The surface that this antibody Fv covers on the Clostridiaceae phosphocarrier protein HPr combines an exposed loop, hydrophobic patches on neighbouring helices and a few charged side chains. All structures here were computed, and the effect of each mutation was judged from the predicted interface rather than measured.

Target sequence: MKVLKYTFKTEMALHARPTTMIISEANKFKSDIRIEKDNINVNAKSLISVLSLVVEKGDTIKIVIEGSDEEEAYNSIKNLFESLEN

Starting Fv: VH: EVQLVQSGAEVKKPGESLKISCKGSGYTSIMDSYGWVRQMPGKGLEWMGIIRPFNGHARYSPSFQGQVTISADKSITTAYLQWSSLKASDTAMYYCARSAWYSVLAYWGQGTLVTVSS VL: DIVMTQTPLSSPVTLGQPASISCRSSQSLFNKIFGNLLSWLQQRPGQPPRLLIYDASKRFSGVPDRFSGSGAGTDFTLKISRVEAEDVGVYYCMQDLQLPLTFGGGTKVEIK

Binder residues are marked HC (heavy chain) or LC (light chain) and numbered sequentially along each chain; unmarked residues are the target's. At the start, HC Ile30, HC Met31 and HC Phe54 covered the patch formed by Leu47, Ile48 and Leu51. HC Arg59 formed salt bridges with Glu11 and Glu56, as LC Asp55 did with Arg17.

## Variant 1

LC I33H left predicted binding essentially unchanged, and the starting design remained the current lead. The isoleucine in CDR-L1 had rested against Met21, Ser83 and Leu84. Histidine exchanged Leu84 for Leu80 and hydrogen-bonded to Ser83, suggesting a site tolerant of some polarity.

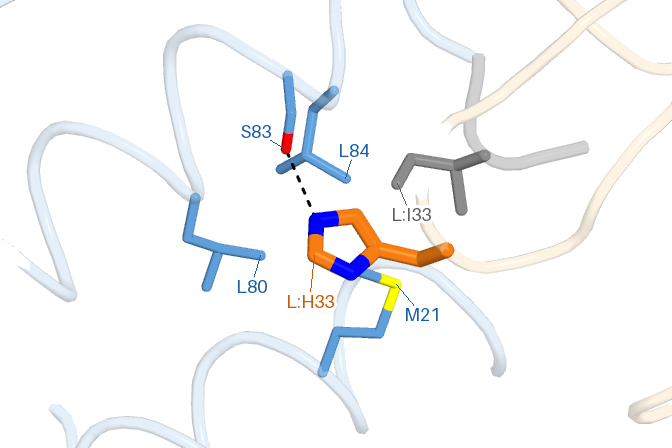
LC I33H, with the old side chain gray, the new one orange, and target Met21, Leu80, Ser83 and Leu84 blue. Here and below, any dashes link polar atoms that lie close in one sampled model; the discussion ignores those that don't recur across predictions.

## Variant 2

HC M31L/HC W101L/LC I33A ranked higher and became the current lead. HC Leu31 kept methionine's contacts with Ala16, Thr19, Leu47 and Leu51. In CDR-H3, HC Leu101 lay against Ala16 and Arg17, giving up tryptophan's Thr20 contact and backbone hydrogen bond to Arg17, while LC Ala33 reached only Leu84. These contacts did not readily explain the gain.

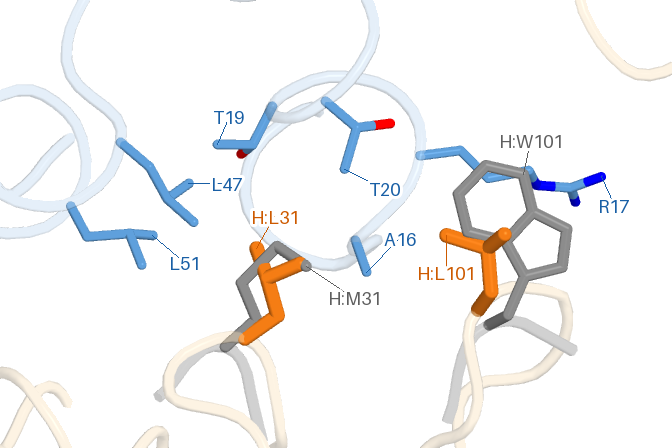
HC M31L/HC W101L among Ala16, Arg17, Thr20, Leu47 and Leu51.

## Variant 3

HC N55Q/LC F30S/LC D96G scored far below the current lead and could not be placed reliably on the target. HC Asn55 had hydrogen-bonded to the Leu51 backbone, LC Asp96 had held His15, and LC Phe30 had only grazed Asn86. A longer amide or a flexible glycine may have disturbed those polar contacts.

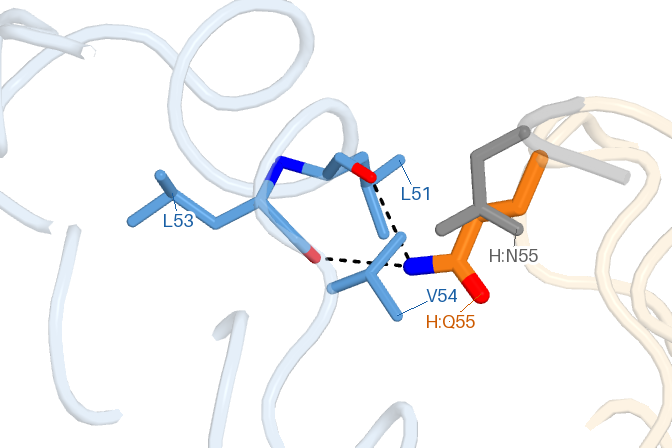
HC N55Q beside Leu51, Leu53 and Val54.

## Variant 4

The predicted effect of HC R52V/HC R59K/LC D55I was strongly negative, with no dependable binding mode. Valine could not reproduce the hydrogen bond from HC Arg52 to the Ala13 backbone, nor isoleucine the salt bridge to Arg17. Lysine kept the charge facing Glu11 and Glu56 but shortened its reach. Any of these could have contributed.

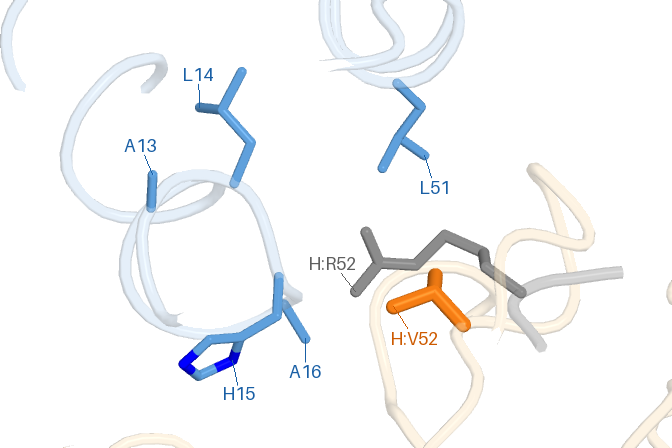
HC R52V near Ala13, His15 and Leu51.

## Variant 5

The reversion HC L31M ranked level with the current lead and was not kept. Methionine still covered Leu47 and Leu51, touching Thr20 in place of Ala16 and Thr19. Either nonpolar side chain apparently suited this CDR-H1 position.

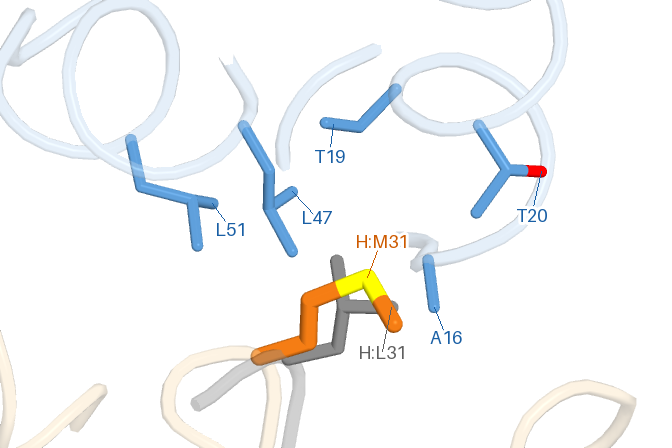
HC L31M with Ala16, Thr19, Thr20, Leu47 and Leu51.

## Variant 6

HC I30V/HC R52T/HC R59F was a far poorer predicted binder, and its placement was uncertain. Valine shortened a side chain that had covered Leu47, Ile48 and Leu51, threonine probably could not reach the Ala13 backbone, and phenylalanine offered no charge to Glu11 and Glu56.

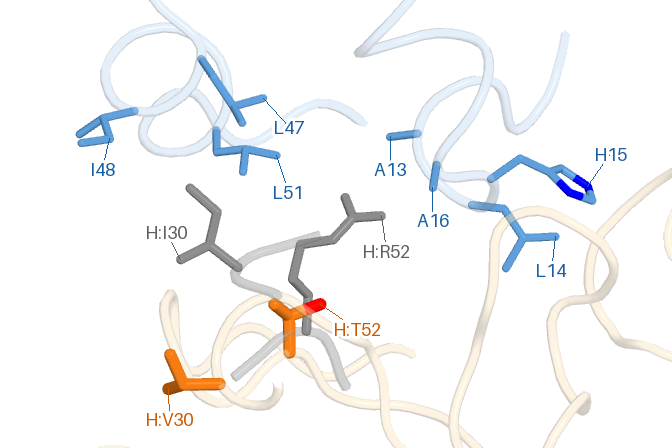
HC I30V/HC R52T overlaid on the current lead's pose, near Ala13, Leu47, Ile48 and Leu51.

## Variant 7

With HC R59F/LC F34R/LC L37A, predicted binding was greatly reduced and no convincing complex emerged. Besides removing the partner of Glu11 and Glu56, the variant replaced a ring lying on Arg17, Pro18, Met21 and Leu84 with a cation that Arg17 might repel. LC Leu37 had made only marginal contact with Arg17.

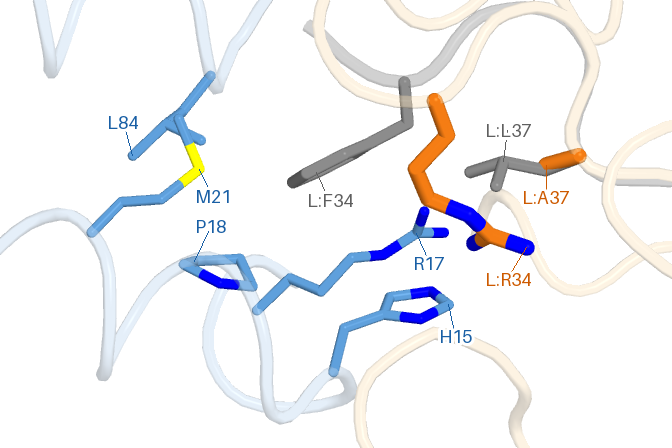
LC F34R/LC L37A overlaid on the current lead's pose, near Arg17, Pro18, Met21 and Leu84.

## Variant 8

HC Y102D had a neutral predicted effect and was not retained. Tyrosine had leaned on Arg17, whereas aspartate scarcely reached it. The complementary charge thus produced no salt bridge.

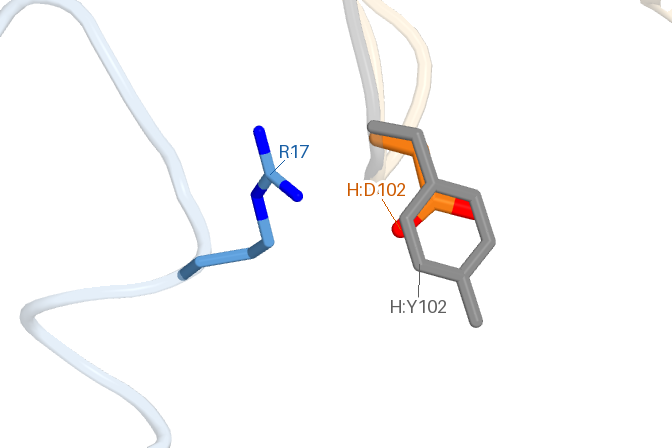
HC Y102D beside Arg17.

## Variant 9

LC Q98R improved predicted binding and was carried forward. The CDR-L3 glutamine had lacked a stable partner, but the longer arginine lay against Thr10 and hydrogen-bonded to the Glu85 backbone. Its neighbour LC Leu99 gained a main-chain hydrogen bond with Glu11, so better anchoring of this loop may explain the gain. HC Arg52 also switched from the backbone of Ala13 to that of His15.

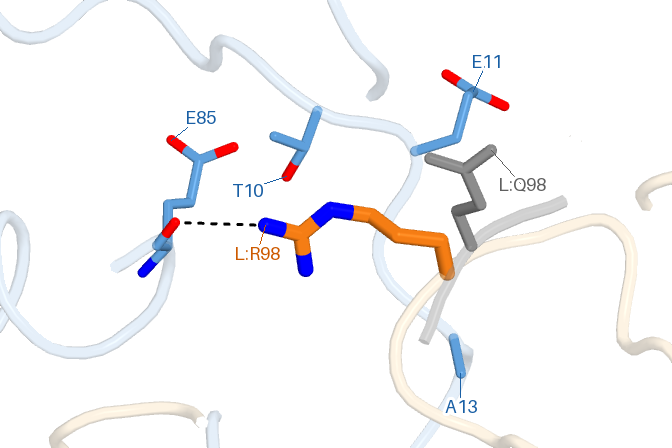
LC Q98R with Thr10, Glu11, Ala13 and Glu85.

## Variant 10

HC L31M/HC L101W/HC V104S ranked lower than the current lead. Tryptophan restored the backbone hydrogen bond to Arg17, but methionine lost Thr19 and Thr20, and serine gave up valine's packing on His15. Both HC Arg52 and LC Asp96 lost their hydrogen bonds to His15, perhaps outweighing a new one between LC Leu97 and Ala13.

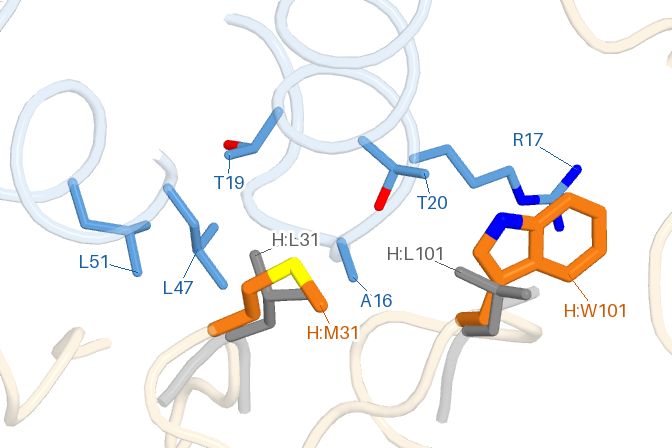
HC L31M/HC L101W among Arg17, Thr19, Thr20, Leu47 and Leu51.

## Variant 11

HC S33P/HC V104G/LC L99Y scored far below the current lead, without a settled orientation on the target. Proline removed a hydrogen-bond donor to the Leu14 backbone, glycine removed a side chain touching His15, and tyrosine added bulk where leucine had fitted against Glu11, Met12 and Ala13. Their effects could not be separated.

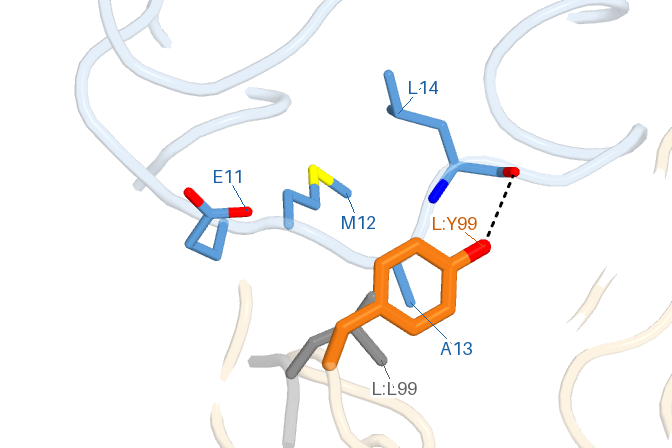
LC L99Y beside Glu11, Met12, Ala13 and Leu14.

## Variant 12

On its own, HC L101W reduced predicted binding. Tryptophan touched Ala16 and Thr20 as well as leucine's partner Arg17, but LC Asp96 again lost its hold on His15. In this background, the larger ring may have altered how the neighbouring loops sat.

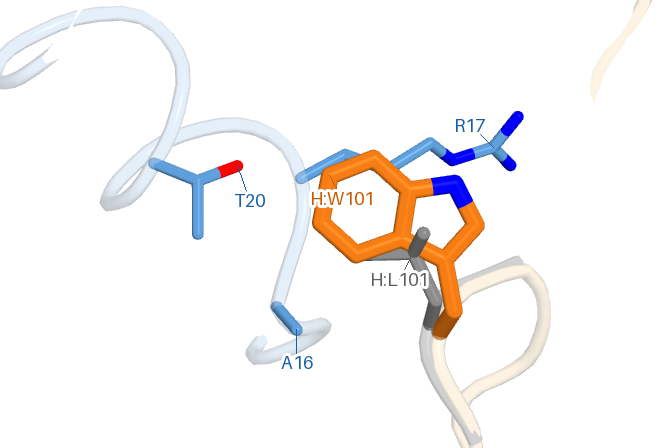
HC L101W with Ala16, Arg17 and Thr20.

## Variant 13

HC L31M, now tested alongside LC Arg98, again left predicted binding about unchanged, and leucine stayed. Methionine lost Thr19 but kept Ala16, Thr20, Leu47 and Leu51, preserving the hydrophobic contact.

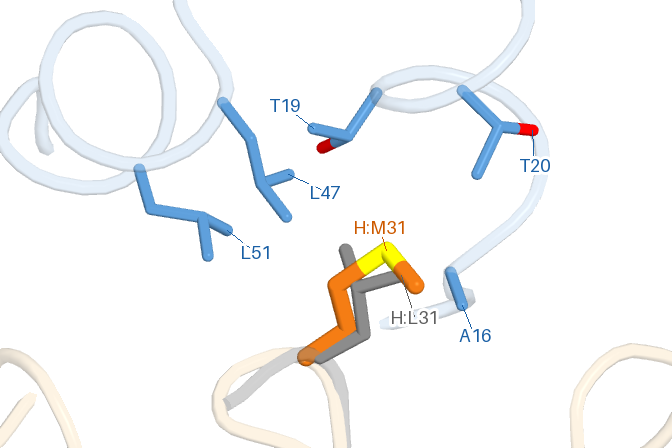
HC L31M among Ala16, Thr19, Thr20, Leu47 and Leu51.

## Variant 14

HC S33L had a strongly negative predicted effect. Leucine touched Leu14 and His15 but lost serine's hydrogen bond to the Leu14 backbone, while HC Ile50 parted from Leu14 and HC Arg52 lost its bond to His15. The exposed main chain here appeared to need a small polar partner, for which nonpolar bulk was no substitute.

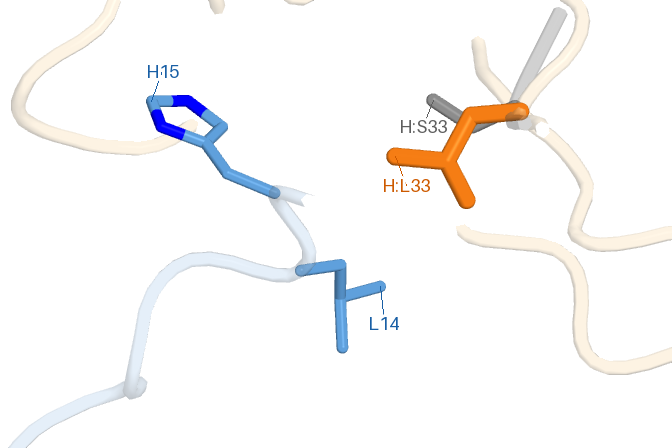
HC S33L beside Leu14 and His15.

## Variant 15

HC R52Q/HC L101W/HC V104S was a better predicted binder and became the current lead. Whereas arginine had reached Leu51 and the His15 backbone, glutamine packed against His15 and hydrogen-bonded to its side chain. HC Ser104 traded valine's His15 contact for a bond to the Ala13 backbone, which LC Leu97 also engaged, and the HC Trp101 backbone bonded to Arg17.

The same tryptophan and serine had ranked lower in variant 10, which retained HC Arg52 and carried the otherwise neutral HC L31M. Glutamine may therefore have enabled the combination, holding His15 once the bond from LC Asp96 was lost, although it was never tested alone.

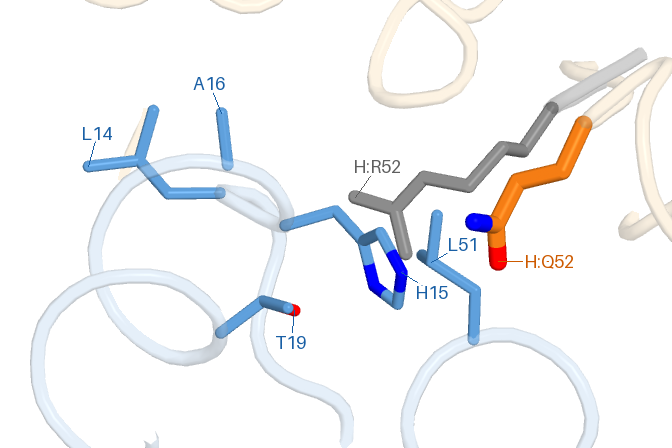
HC R52Q near Leu14, His15, Ala16 and Leu51.

## Variant 16

HC Q52R/HC W101L/LC L99Y ranked far lower. Arginine returned to Leu51 without glutamine's bond to His15, while leucine kept the backbone bond to Arg17. Tyrosine extended beyond Ala13 to Met12 and His15, and HC Ser104 shifted its bond from Ala13 to Leu14, suggesting a disturbed fit along the target loop.

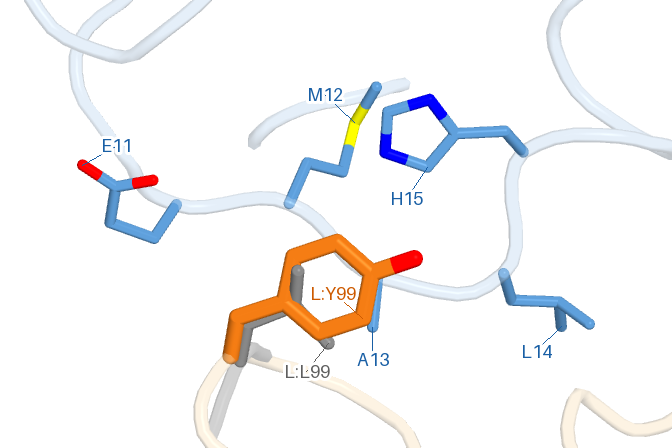
LC L99Y with Glu11, Met12, Ala13 and His15.

## Variant 17

Predicted binding was sharply reduced by HC S103R/HC S104T/LC R98F. HC Arg103 replaced a serine at the fringe of Leu14 and brought a like charge near Arg17. Threonine lost the Ala13 hydrogen bond, although phenylalanine kept Thr10 and added Met12. The bonds from HC Gln52 to His15 and HC Trp101 to Arg17 also disappeared, pointing to a wider loss of polar contacts.

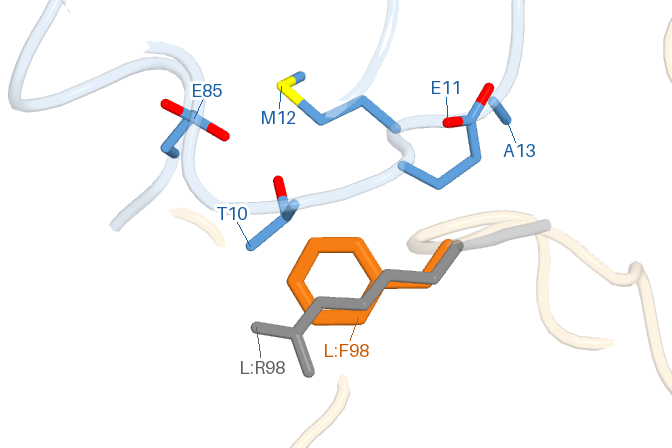
LC R98F near Thr10, Met12 and Glu85.

## Variant 18

HC W101D/LC A33V/LC L97I scored far below the current lead. Valine kept alanine's contacts with Met21, Ser83 and Leu84, and isoleucine preserved the main-chain bond with Ala13. Aspartate retained the backbone bond to Arg17 but not tryptophan's packing. That loss and a broken salt bridge between HC Arg59 and Glu56 were plausible causes.

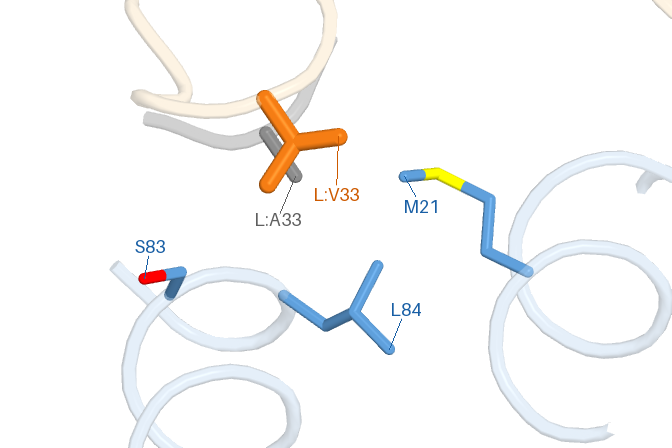
LC A33V beside Met21, Ser83 and Leu84.

## The resulting design and the target's preferences

Variant 15 was the best design overall and ranked far above the start, with a moderately confident predicted interface. Its net mutations were HC M31L/HC R52Q/HC V104S/LC I33A/LC Q98R.

Final Fv: VH: EVQLVQSGAEVKKPGESLKISCKGSGYTSILDSYGWVRQMPGKGLEWMGIIQPFNGHARYSPSFQGQVTISADKSITTAYLQWSSLKASDTAMYYCARSAWYSSLAYWGQGTLVTVSS VL: DIVMTQTPLSSPVTLGQPASISCRSSQSLFNKAFGNLLSWLQQRPGQPPRLLIYDASKRFSGVPDRFSGSGAGTDFTLKISRVEAEDVGVYYCMQDLRLPLTFGGGTKVEIK

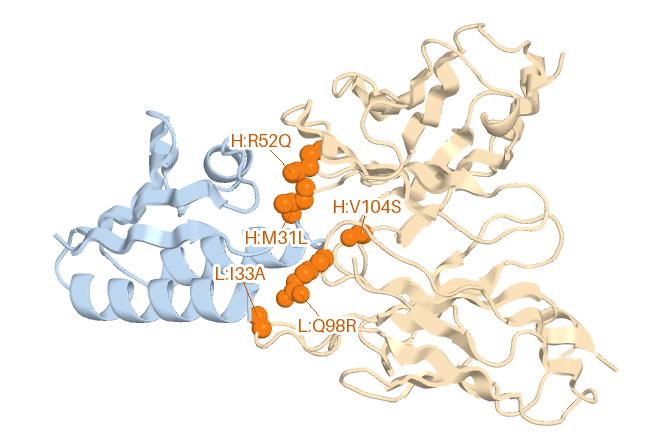
The final complex, with HPr pale blue, the Fv pale orange and side chains that differ from the start as orange spheres.

The predictions favored hydrogen bonding along the target loop from Glu11 to His15. This meant a small polar residue at HC 33, HC Gln52 and HC Ser104 in combination with HC Trp101, and main-chain bonds from LC Leu97 and LC Leu99. Arginine was preferred to glutamine at LC 98, beside Thr10.

Around this loop, the higher-ranked designs kept nonpolar side chains at HC 30, HC 31 and HC 54 over the Leu51 patch, and LC Phe34 against Arg17 and Pro18. They also kept HC Arg59 for Glu11 and Glu56, and LC Asp55 for Arg17, although these charges were only ever mutated in combinations. HC 31 accepted leucine or methionine, and LC 33 and HC 102 tolerated some variation.

The predictions argued most directly against a bulky nonpolar residue at HC 33, and against introducing HC Trp101 alone while HC Arg52 remained. Less directly, they disfavored removing the salt bridges, adding positive charge near Arg17, and placing aspartate at HC 101 or tyrosine at LC 99.